# Reshaping a minibinder against a HIT domain protein

The surface this binder covers has two parts: a helix rich in nonpolar side chains, with basic residues at one end, and the exposed edge of a β-strand. The target is a HIT domain-containing protein from Betaproteobacteria. The 70-residue minibinder lays its second helix against the target's helix and pairs its first strand with the strand edge.

Target sequence: MLDRRITVPQGYAERGCVLVSYRLPLLKHCFVLCSDAEGLDAAGQIELMSFFLLEAQRLALASVGDPQAFMLIHSGESVRKRASWHLHVFVVQRRWQKAWVYSVLGIKNLVLAGYTAVRGRTRKPAVDSPSTSTG

Starting binder: DEEALREFASYLSPEEKFFFLLYIAAFRLNADDGDDDYFIIINGDRKRGTIFVLIYNAKKDKFKFFELPQ

Predicted structure:
Amino acid sequence: MLDRRITVPQGYAERGCVLVSYRLPLLKHCFVLCSDAEGLDAAGQIELMSFFLLEAQRLALASVGDPQAFMLIHSGESVRKRASWHLHVFVVQRRWQKAWVYSVLGIKNLVLAGYTAVRGRTRKPAVDSPSTSTG
Amino acid sequence: DEEALREFASYLSPEEKFFFLLYIAAFRLNADDGDDDYFIIINGDRKRGTIFVLIYNAKKDKFKFFELPQ
Repeated sequence: MLDRRITVPQGYAERGCVLVSYRLPLLKHCFVLCSDAEGLDAAGQIELMSFFLLEAQRLALASVGDPQAFMLIHSGESVRKRASWHLHVFVVQRRWQKAWVYSVLGIKNLVLAGYTAVRGRTRKPAVDSPSTSTG
Repeated sequence: DEEALREFASYLSPEEKFFFLLYIAAFRLNADDGDDDYFIIINGDRKRGTIFVLIYNAKKDKFKFFELPQ
């Protein structure tokens, strides 16, 4: 059962941001840093990423007492499709926890790839083999 | 052109490397040459008190690695 909590810590509201907290098997402190900011120029994007980096360190410190115990992972797909930023922060103290994060995300991507292939929704006739049309 | 990947991976344990490479392979399987097919991974490094960054652009199949000062 996925239990997600949404909060708006200090400094988030002025940036259009919220914090989503959740748990994974074997990993108690998982977060998504979300922003609904749109149309940011390069400087705005850098500022937002800098804020998220500082937040990742704050969350790691608050969760386990070590501001360096984090992994921040961002995929560009969320910006394009949702007009929002979704950066994952995992608080990880041990090497096996980092390996676990990579395995979870890798498996998720493999499942997504399999799901897309089964649906055939992105099966475009983009492989334009030389036409064999005979007229 | 995997020098950046090797630099980032040099800070990982063998277990981390294995699943990190699995993550990359899986990410590539989902990439469709869009400008949105990239990822950024940022790790803290307790040993040095620094932050390591890996950026991967699937369209160009290129990695960039750098450290951020504390």

All structures and binding changes described here were computed, and none was confirmed by measurement. Each variant was made from the running best, initially the starting binder, and compared with it.

## 1. Tyr38→Gln

Predicted binding strength for Tyr38→Gln was lower than for the running best. On the binder's first strand, tyrosine had hydrogen-bonded to the target's His74 and packed against His74 and Gly76. Glutamine kept only the backbone bond to Gly76, suggesting that the phenolic side chain added grip beyond strand pairing.

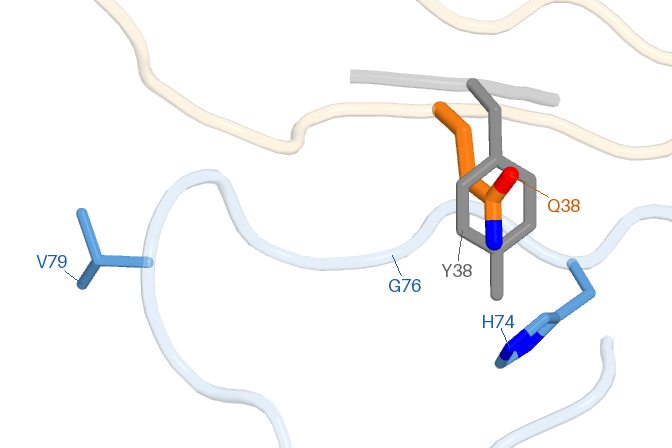
Tyr38→Gln near target His74, Gly76 and Val79, with the old side chain gray, the new one orange and target residues blue. Each close-up shows one of several predicted models, with close polar atoms joined by dashes; only those that persist from model to model count as bonds in the text.

## 2. Leu22→Arg + Ile42→Val

According to the prediction, Leu22→Arg + Ile42→Val bound far worse than the running best. The binder's helical Leu22 had grazed target Leu110, while its strand residue Ile42 had packed against target Phe70 and Leu72. No reliable complex emerged, and this pair alone could not show which substitution was responsible.

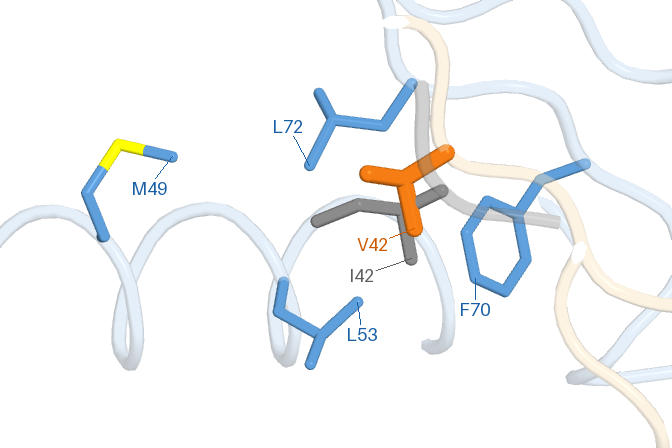
Ile42→Val near target Met49, Leu53, Phe70 and Leu72.

## 3. Ser13→Tyr + Tyr23→Ala

For this binder, Ser13→Tyr + Tyr23→Ala greatly hindered predicted binding. The binder's loop residue Ser13 had hardly reached target Arg95, whereas its helical Tyr23 had rested on target Tyr102, Leu105 and Gly106. The variant could not be placed confidently. Losing that ring was a plausible cause, though neither change was tested alone.

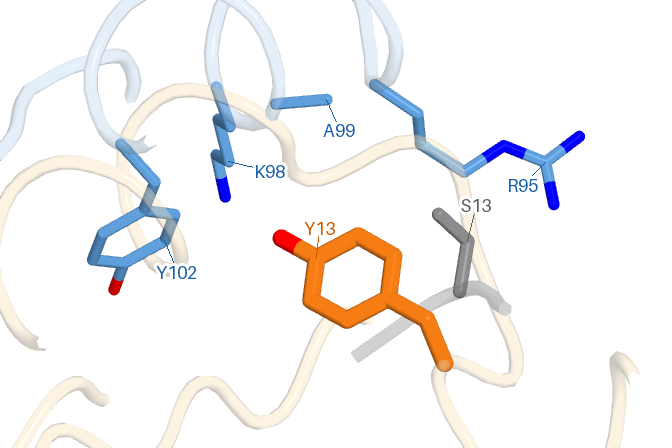
Ser13→Tyr, overlaid on the earlier pose, near target Arg95, Lys98, Ala99 and Tyr102.

## 4. Glu16→Tyr

With Glu16→Tyr, expected affinity fell sharply, and the binding position became uncertain. Early in the binder's second helix, glutamate had lain against the target's Arg95 and Lys98. A bulky, neutral ring probably suited these positive neighbors less well than a flexible acid.

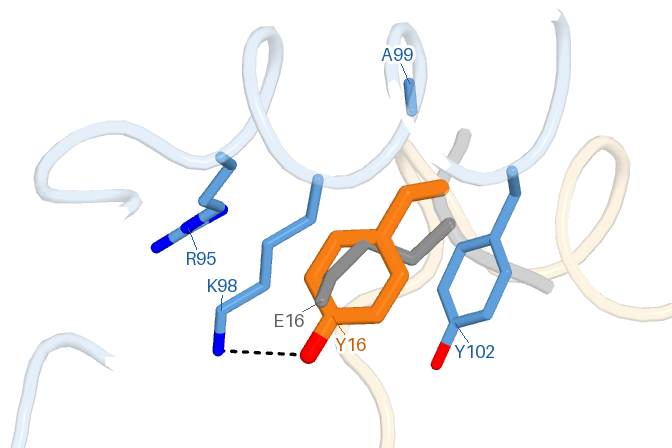
Glu16→Tyr near target Arg95, Lys98, Ala99 and Tyr102.

## 5. Ala26→Leu

Ala26→Leu was modelled as a weaker binder than the running best. From the binder's second helix, both side chains touched target Gly106, Asn109 and Leu110, so the extra bulk found no new partners. Binder Ile51 also lost contact with target Leu53. Leucine may have crowded the closely apposed helices.

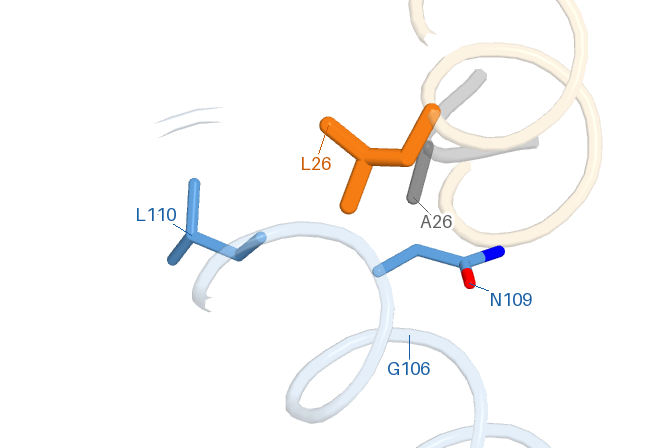
Ala26→Leu near target Gly106, Asn109 and Leu110.

## 6. Leu22→Arg

The computed interaction between the target and the Leu22→Arg variant suffered badly. Arginine alone was enough to leave no dependable pose, so variant 2's result need not have involved valine. Although leucine had only brushed target Leu110, a charge was probably costly in those nonpolar surroundings.

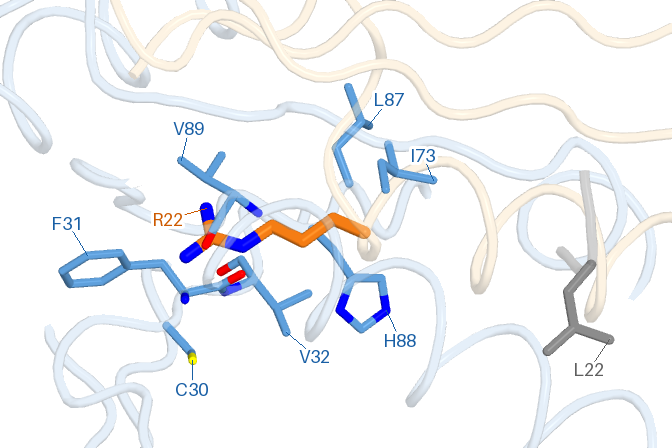
Leu22→Arg, overlaid on the earlier pose, with target Cys30, Phe31, Val32, Ile73, Leu87, His88 and Val89.

## 7. Glu16→Asp

Binding for Glu16→Asp seemed weaker in the model than for the running best. Aspartate hydrogen-bonded to the backbone of target Ala99 but gave up the packing against Arg95 and Lys98. Since the charge was unchanged, reach appeared to matter.

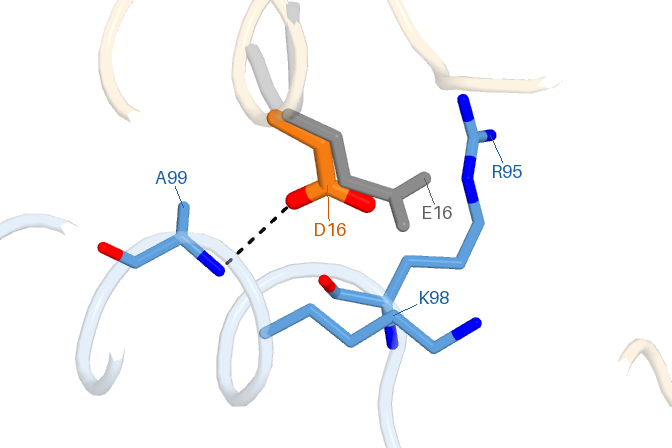
Glu16→Asp near target Arg95, Lys98 and Ala99.

## 8. Ala26→Ser

The prediction had Ala26→Ser binding better than the running best. Serine preserved alanine's packing and added hydrogen bonds to the target's Gly106 backbone and to Asn109. Its hydroxyl apparently satisfied polar groups without demanding much room. This variant became the running best.

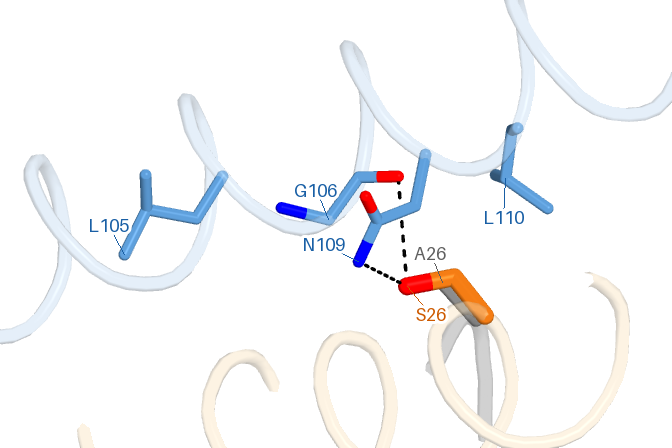
Ala26→Ser near target Leu105, Gly106, Asn109 and Leu110.

## 9. Phe19→Leu + Ser26→Gln

Together, Phe19→Leu + Ser26→Gln severely hindered modelled binding. On the binder's second helix, Phe19 had covered target Ala99, Tyr102 and Ser103, but leucine reached only Ala99. Glutamine lost serine's hydrogen bonds and its packing against target Asn109. Either loss could have contributed.

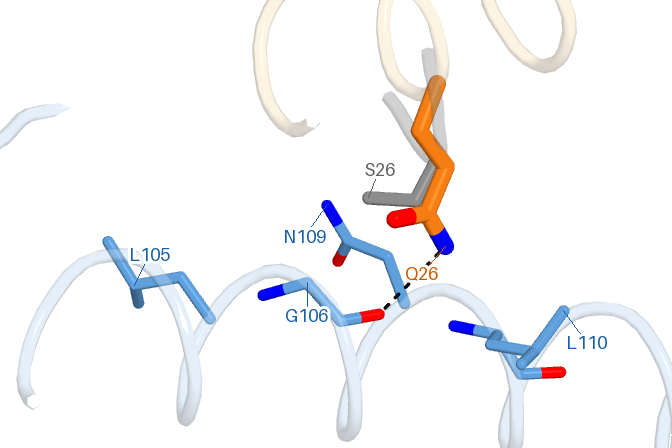
Ser26→Gln near target Leu105, Gly106, Asn109 and Leu110.

## 10. Phe20→Arg

After Phe20→Arg, predicted affinity dropped steeply, with no trustworthy arrangement of the complex. The binder's helical Phe20 had packed against target Tyr102. Arginine removed that aromatic pairing and brought positive charge toward an already basic region, both plausible penalties.

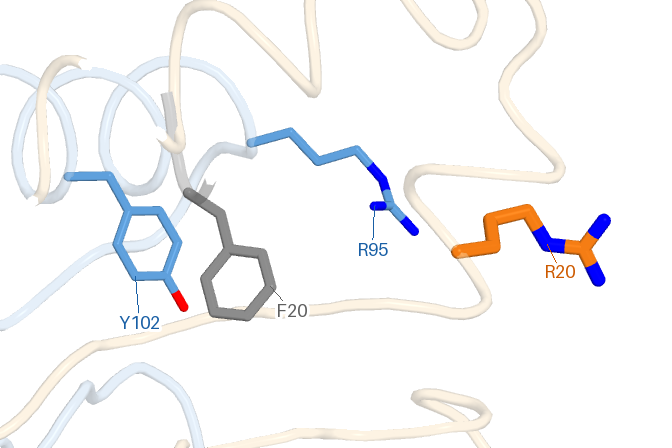
Phe20→Arg, overlaid on the earlier pose, near target Arg95 and Tyr102.

## 11. Ser26→Asn + Ile51→Leu

Ser26→Asn + Ile51→Leu was computed to be a much weaker binder than the running best. Asparagine kept the hydrogen bond to target Gly106 but lost the one to Asn109, and binder Asn30 lost its packing against target Leu112 and Ala113. On the binder's second strand, Leu51 retained isoleucine's partners, target Leu53 and Phe70. Crowding at position 26 was the likelier explanation, though it was not isolated.

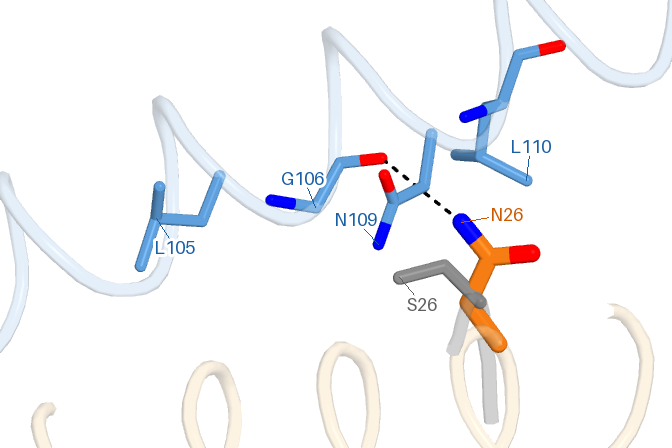
Ser26→Asn near target Leu105, Gly106, Asn109 and Leu110.

## 12. Phe20→Tyr

With Phe20→Tyr, the predicted interaction was essentially unaffected. Tyrosine packed against target Tyr102 as phenylalanine had, and its hydroxyl found no target partner. The ring seemed to be what counted, and Phe20 stayed.

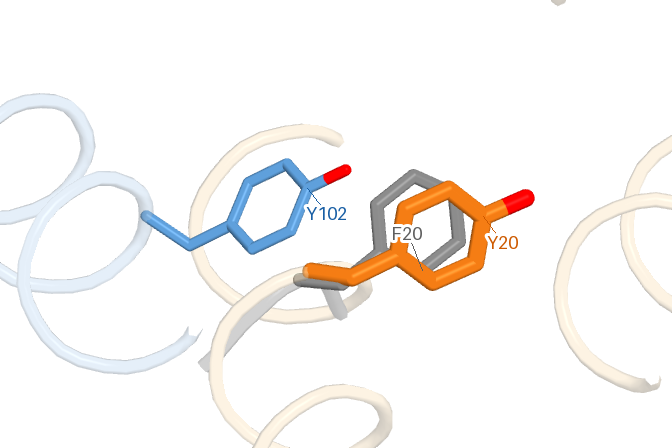
Phe20→Tyr beside target Tyr102.

## 13. Phe19→Pro

Modelled binding strength for Phe19→Pro was far below that of the running best, and no convincing pose was found. Proline removed the ring covering target Ala99, Tyr102 and Ser103. Lacking a backbone NH, it may also have distorted the binder's helix.

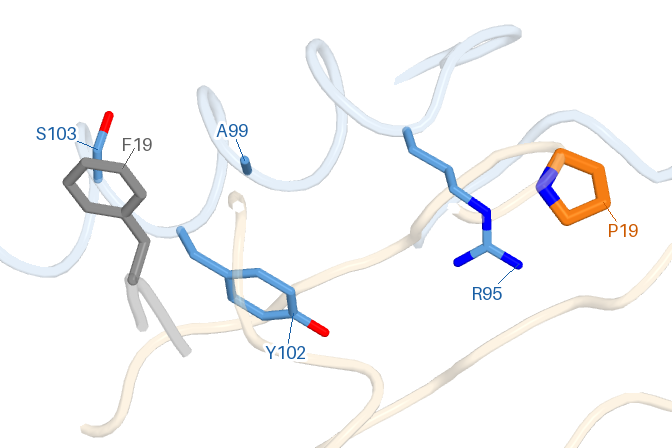
Phe19→Pro, overlaid on the earlier pose, near target Arg95, Ala99, Tyr102 and Ser103.

## 14. Asn43→Asp

By the prediction, Asn43→Asp bound better than the running best. At the end of the binder's first strand, asparagine had only skimmed target Phe70, Met71 and Tyr102. Aspartate formed a salt bridge with target Lys98, which also bonded to the backbone of binder Gly44. Adding a complementary charge at nearly constant size probably explained the gain. Asp43 joined Ser26 in the running best.

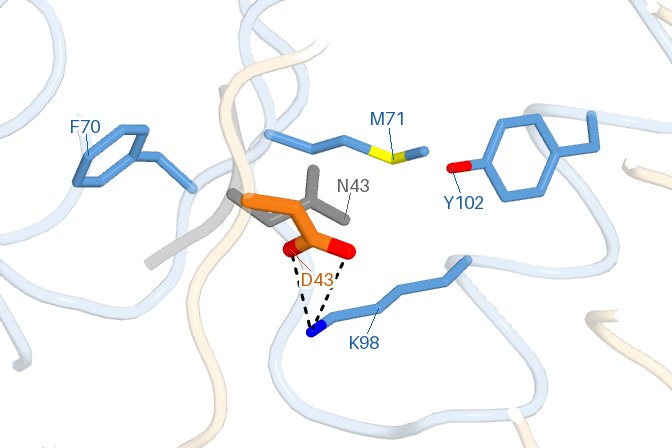
Asn43→Asp near target Phe70, Met71, Lys98 and Tyr102.

## 15. Phe8→Leu + Ile42→Val

In this binder, Phe8→Leu + Ile42→Val strongly hindered predicted binding. Leucine, in the first helix, lost phenylalanine's faint contact with target Tyr102. Valine kept the packing and backbone bond with target Leu72 and added contact with Phe70. Elsewhere, binder Tyr38 lost its hold on target His74. The contacts at the substituted positions did not explain so large a decline.

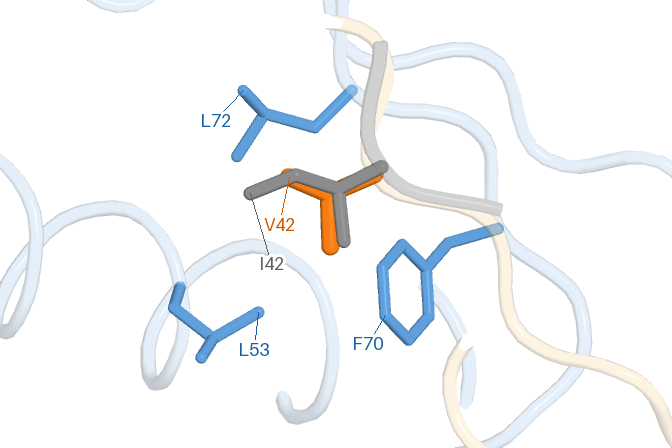
Ile42→Val near target Leu53, Phe70 and Leu72.

## 16. Asp36→Tyr

With Asp36→Tyr, expected affinity stayed about the same. In this binder loop, aspartate had made a salt bridge with target Arg80 and a backbone bond with Glu77. Tyrosine instead packed against target Glu77, Asn109 and Leu112 and hydrogen-bonded to Asn109. The exchange apparently balanced out, and Asp36 was retained.

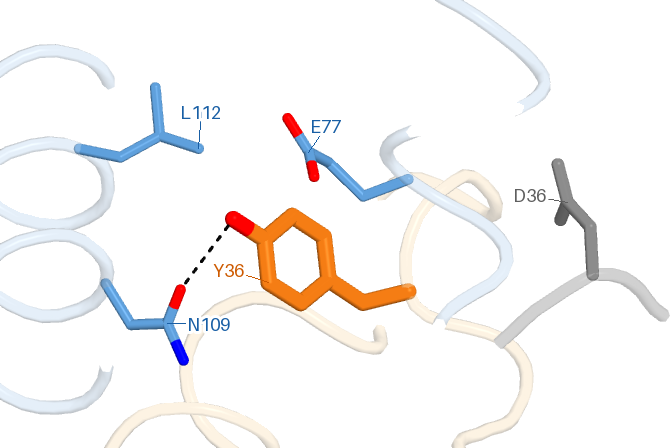
Asp36→Tyr near target Glu77, Asn109 and Leu112, with the old binder overlaid on the new pose.

## 17. Leu22→Phe + Ile42→Val

Leu22→Phe + Ile42→Val was predicted to be a stronger binder than the running best. Where leucine had scarcely met target Leu110, phenylalanine spread across Ser103, Gly106, Ile107 and Leu110. Valine again touched target Phe70 and Leu72. The ring's broad nonpolar contact was an attractive explanation, but neither substitution was tested alone. Both were carried into the new running best.

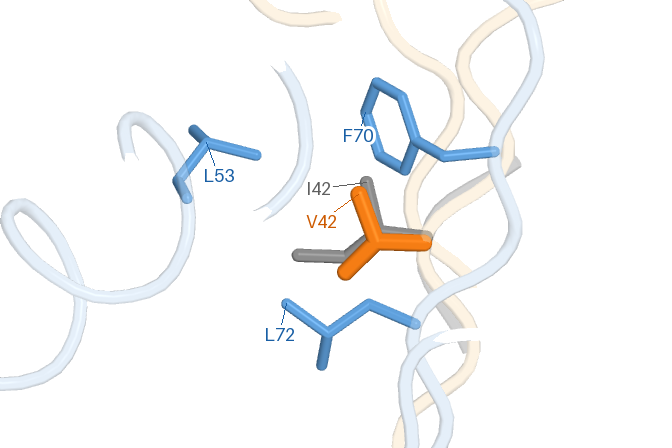
Ile42→Val beside target Leu53, Phe70 and Leu72.

## 18. Gly44→Ser

The computed interaction was little affected by Gly44→Ser. In the loop after the binder's first strand, glycine had paired with the backbone of target Phe70. Serine traded that for hydrogen bonds to the target's Gln68 backbone and Lys98, seemingly an even exchange. Gly44 remained.

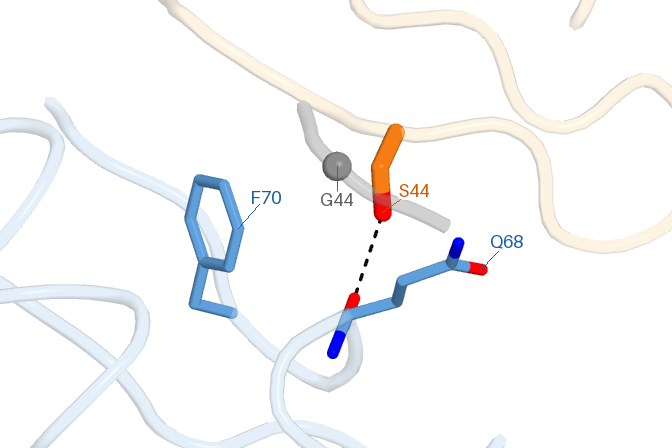
Gly44→Ser near target Gln68 and Phe70.

## 19. Glu16→Gln

Predicted binding strength for Glu16→Gln was lower than for the running best. Glutamine preserved the packing against target Arg95, Lys98 and Ala99 but lost the salt bridge that glutamate made with Arg95 in this background. Alongside the aspartate and tyrosine variants, this suggested a need for both length and negative charge.

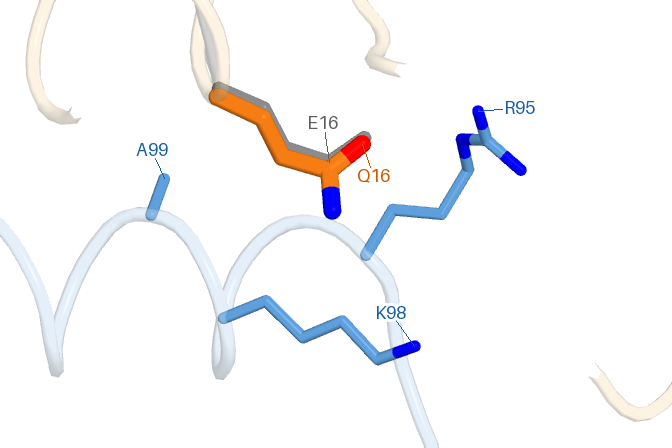
Glu16→Gln near target Arg95, Lys98 and Ala99.

## The resulting binder

Variant 17 was the overall best, carrying Leu22→Phe + Ala26→Ser + Ile42→Val + Asn43→Asp. It was predicted to bind far better than the starting design, with a confidently modelled interface.

Final sequence: DEEALREFASYLSPEEKFFFLFYIASFRLNADDGDDDYFIIVDGDRKRGTIFVLIYNAKKDKFKFFELPQ

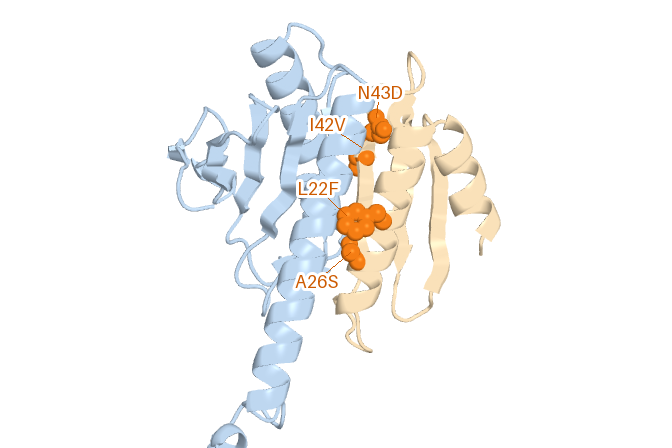
The final complex, with the target pale blue, the binder pale orange and the side chains that differ from the start as orange spheres.

## What this target wants

Against the target's helix, the predictions favored aromatic binder residues: Phe19, Phe or Tyr at 20, and Tyr23 around target Tyr102, with Phe22 reaching Ile107 and Leu110. Support for Phe22 and Tyr23 came from paired substitutions. Binder position 26 did best with a small hydrogen-bonding serine facing target Gly106 and Asn109.

The target's basic patch favored acids, with binder Glu16 reaching Arg95 and Asp43 meeting Lys98. Along the strand edge, the best models kept backbone pairing, binder Tyr38 against target His74, and a branched nonpolar residue at binder position 42. Loop positions 36 and 44 tolerated the alternatives tried.

The predictions argued against arginine at binder positions 20 and 22, proline at 19, anything larger than serine at 26, glutamine at 38, and shortening or neutralizing Glu16.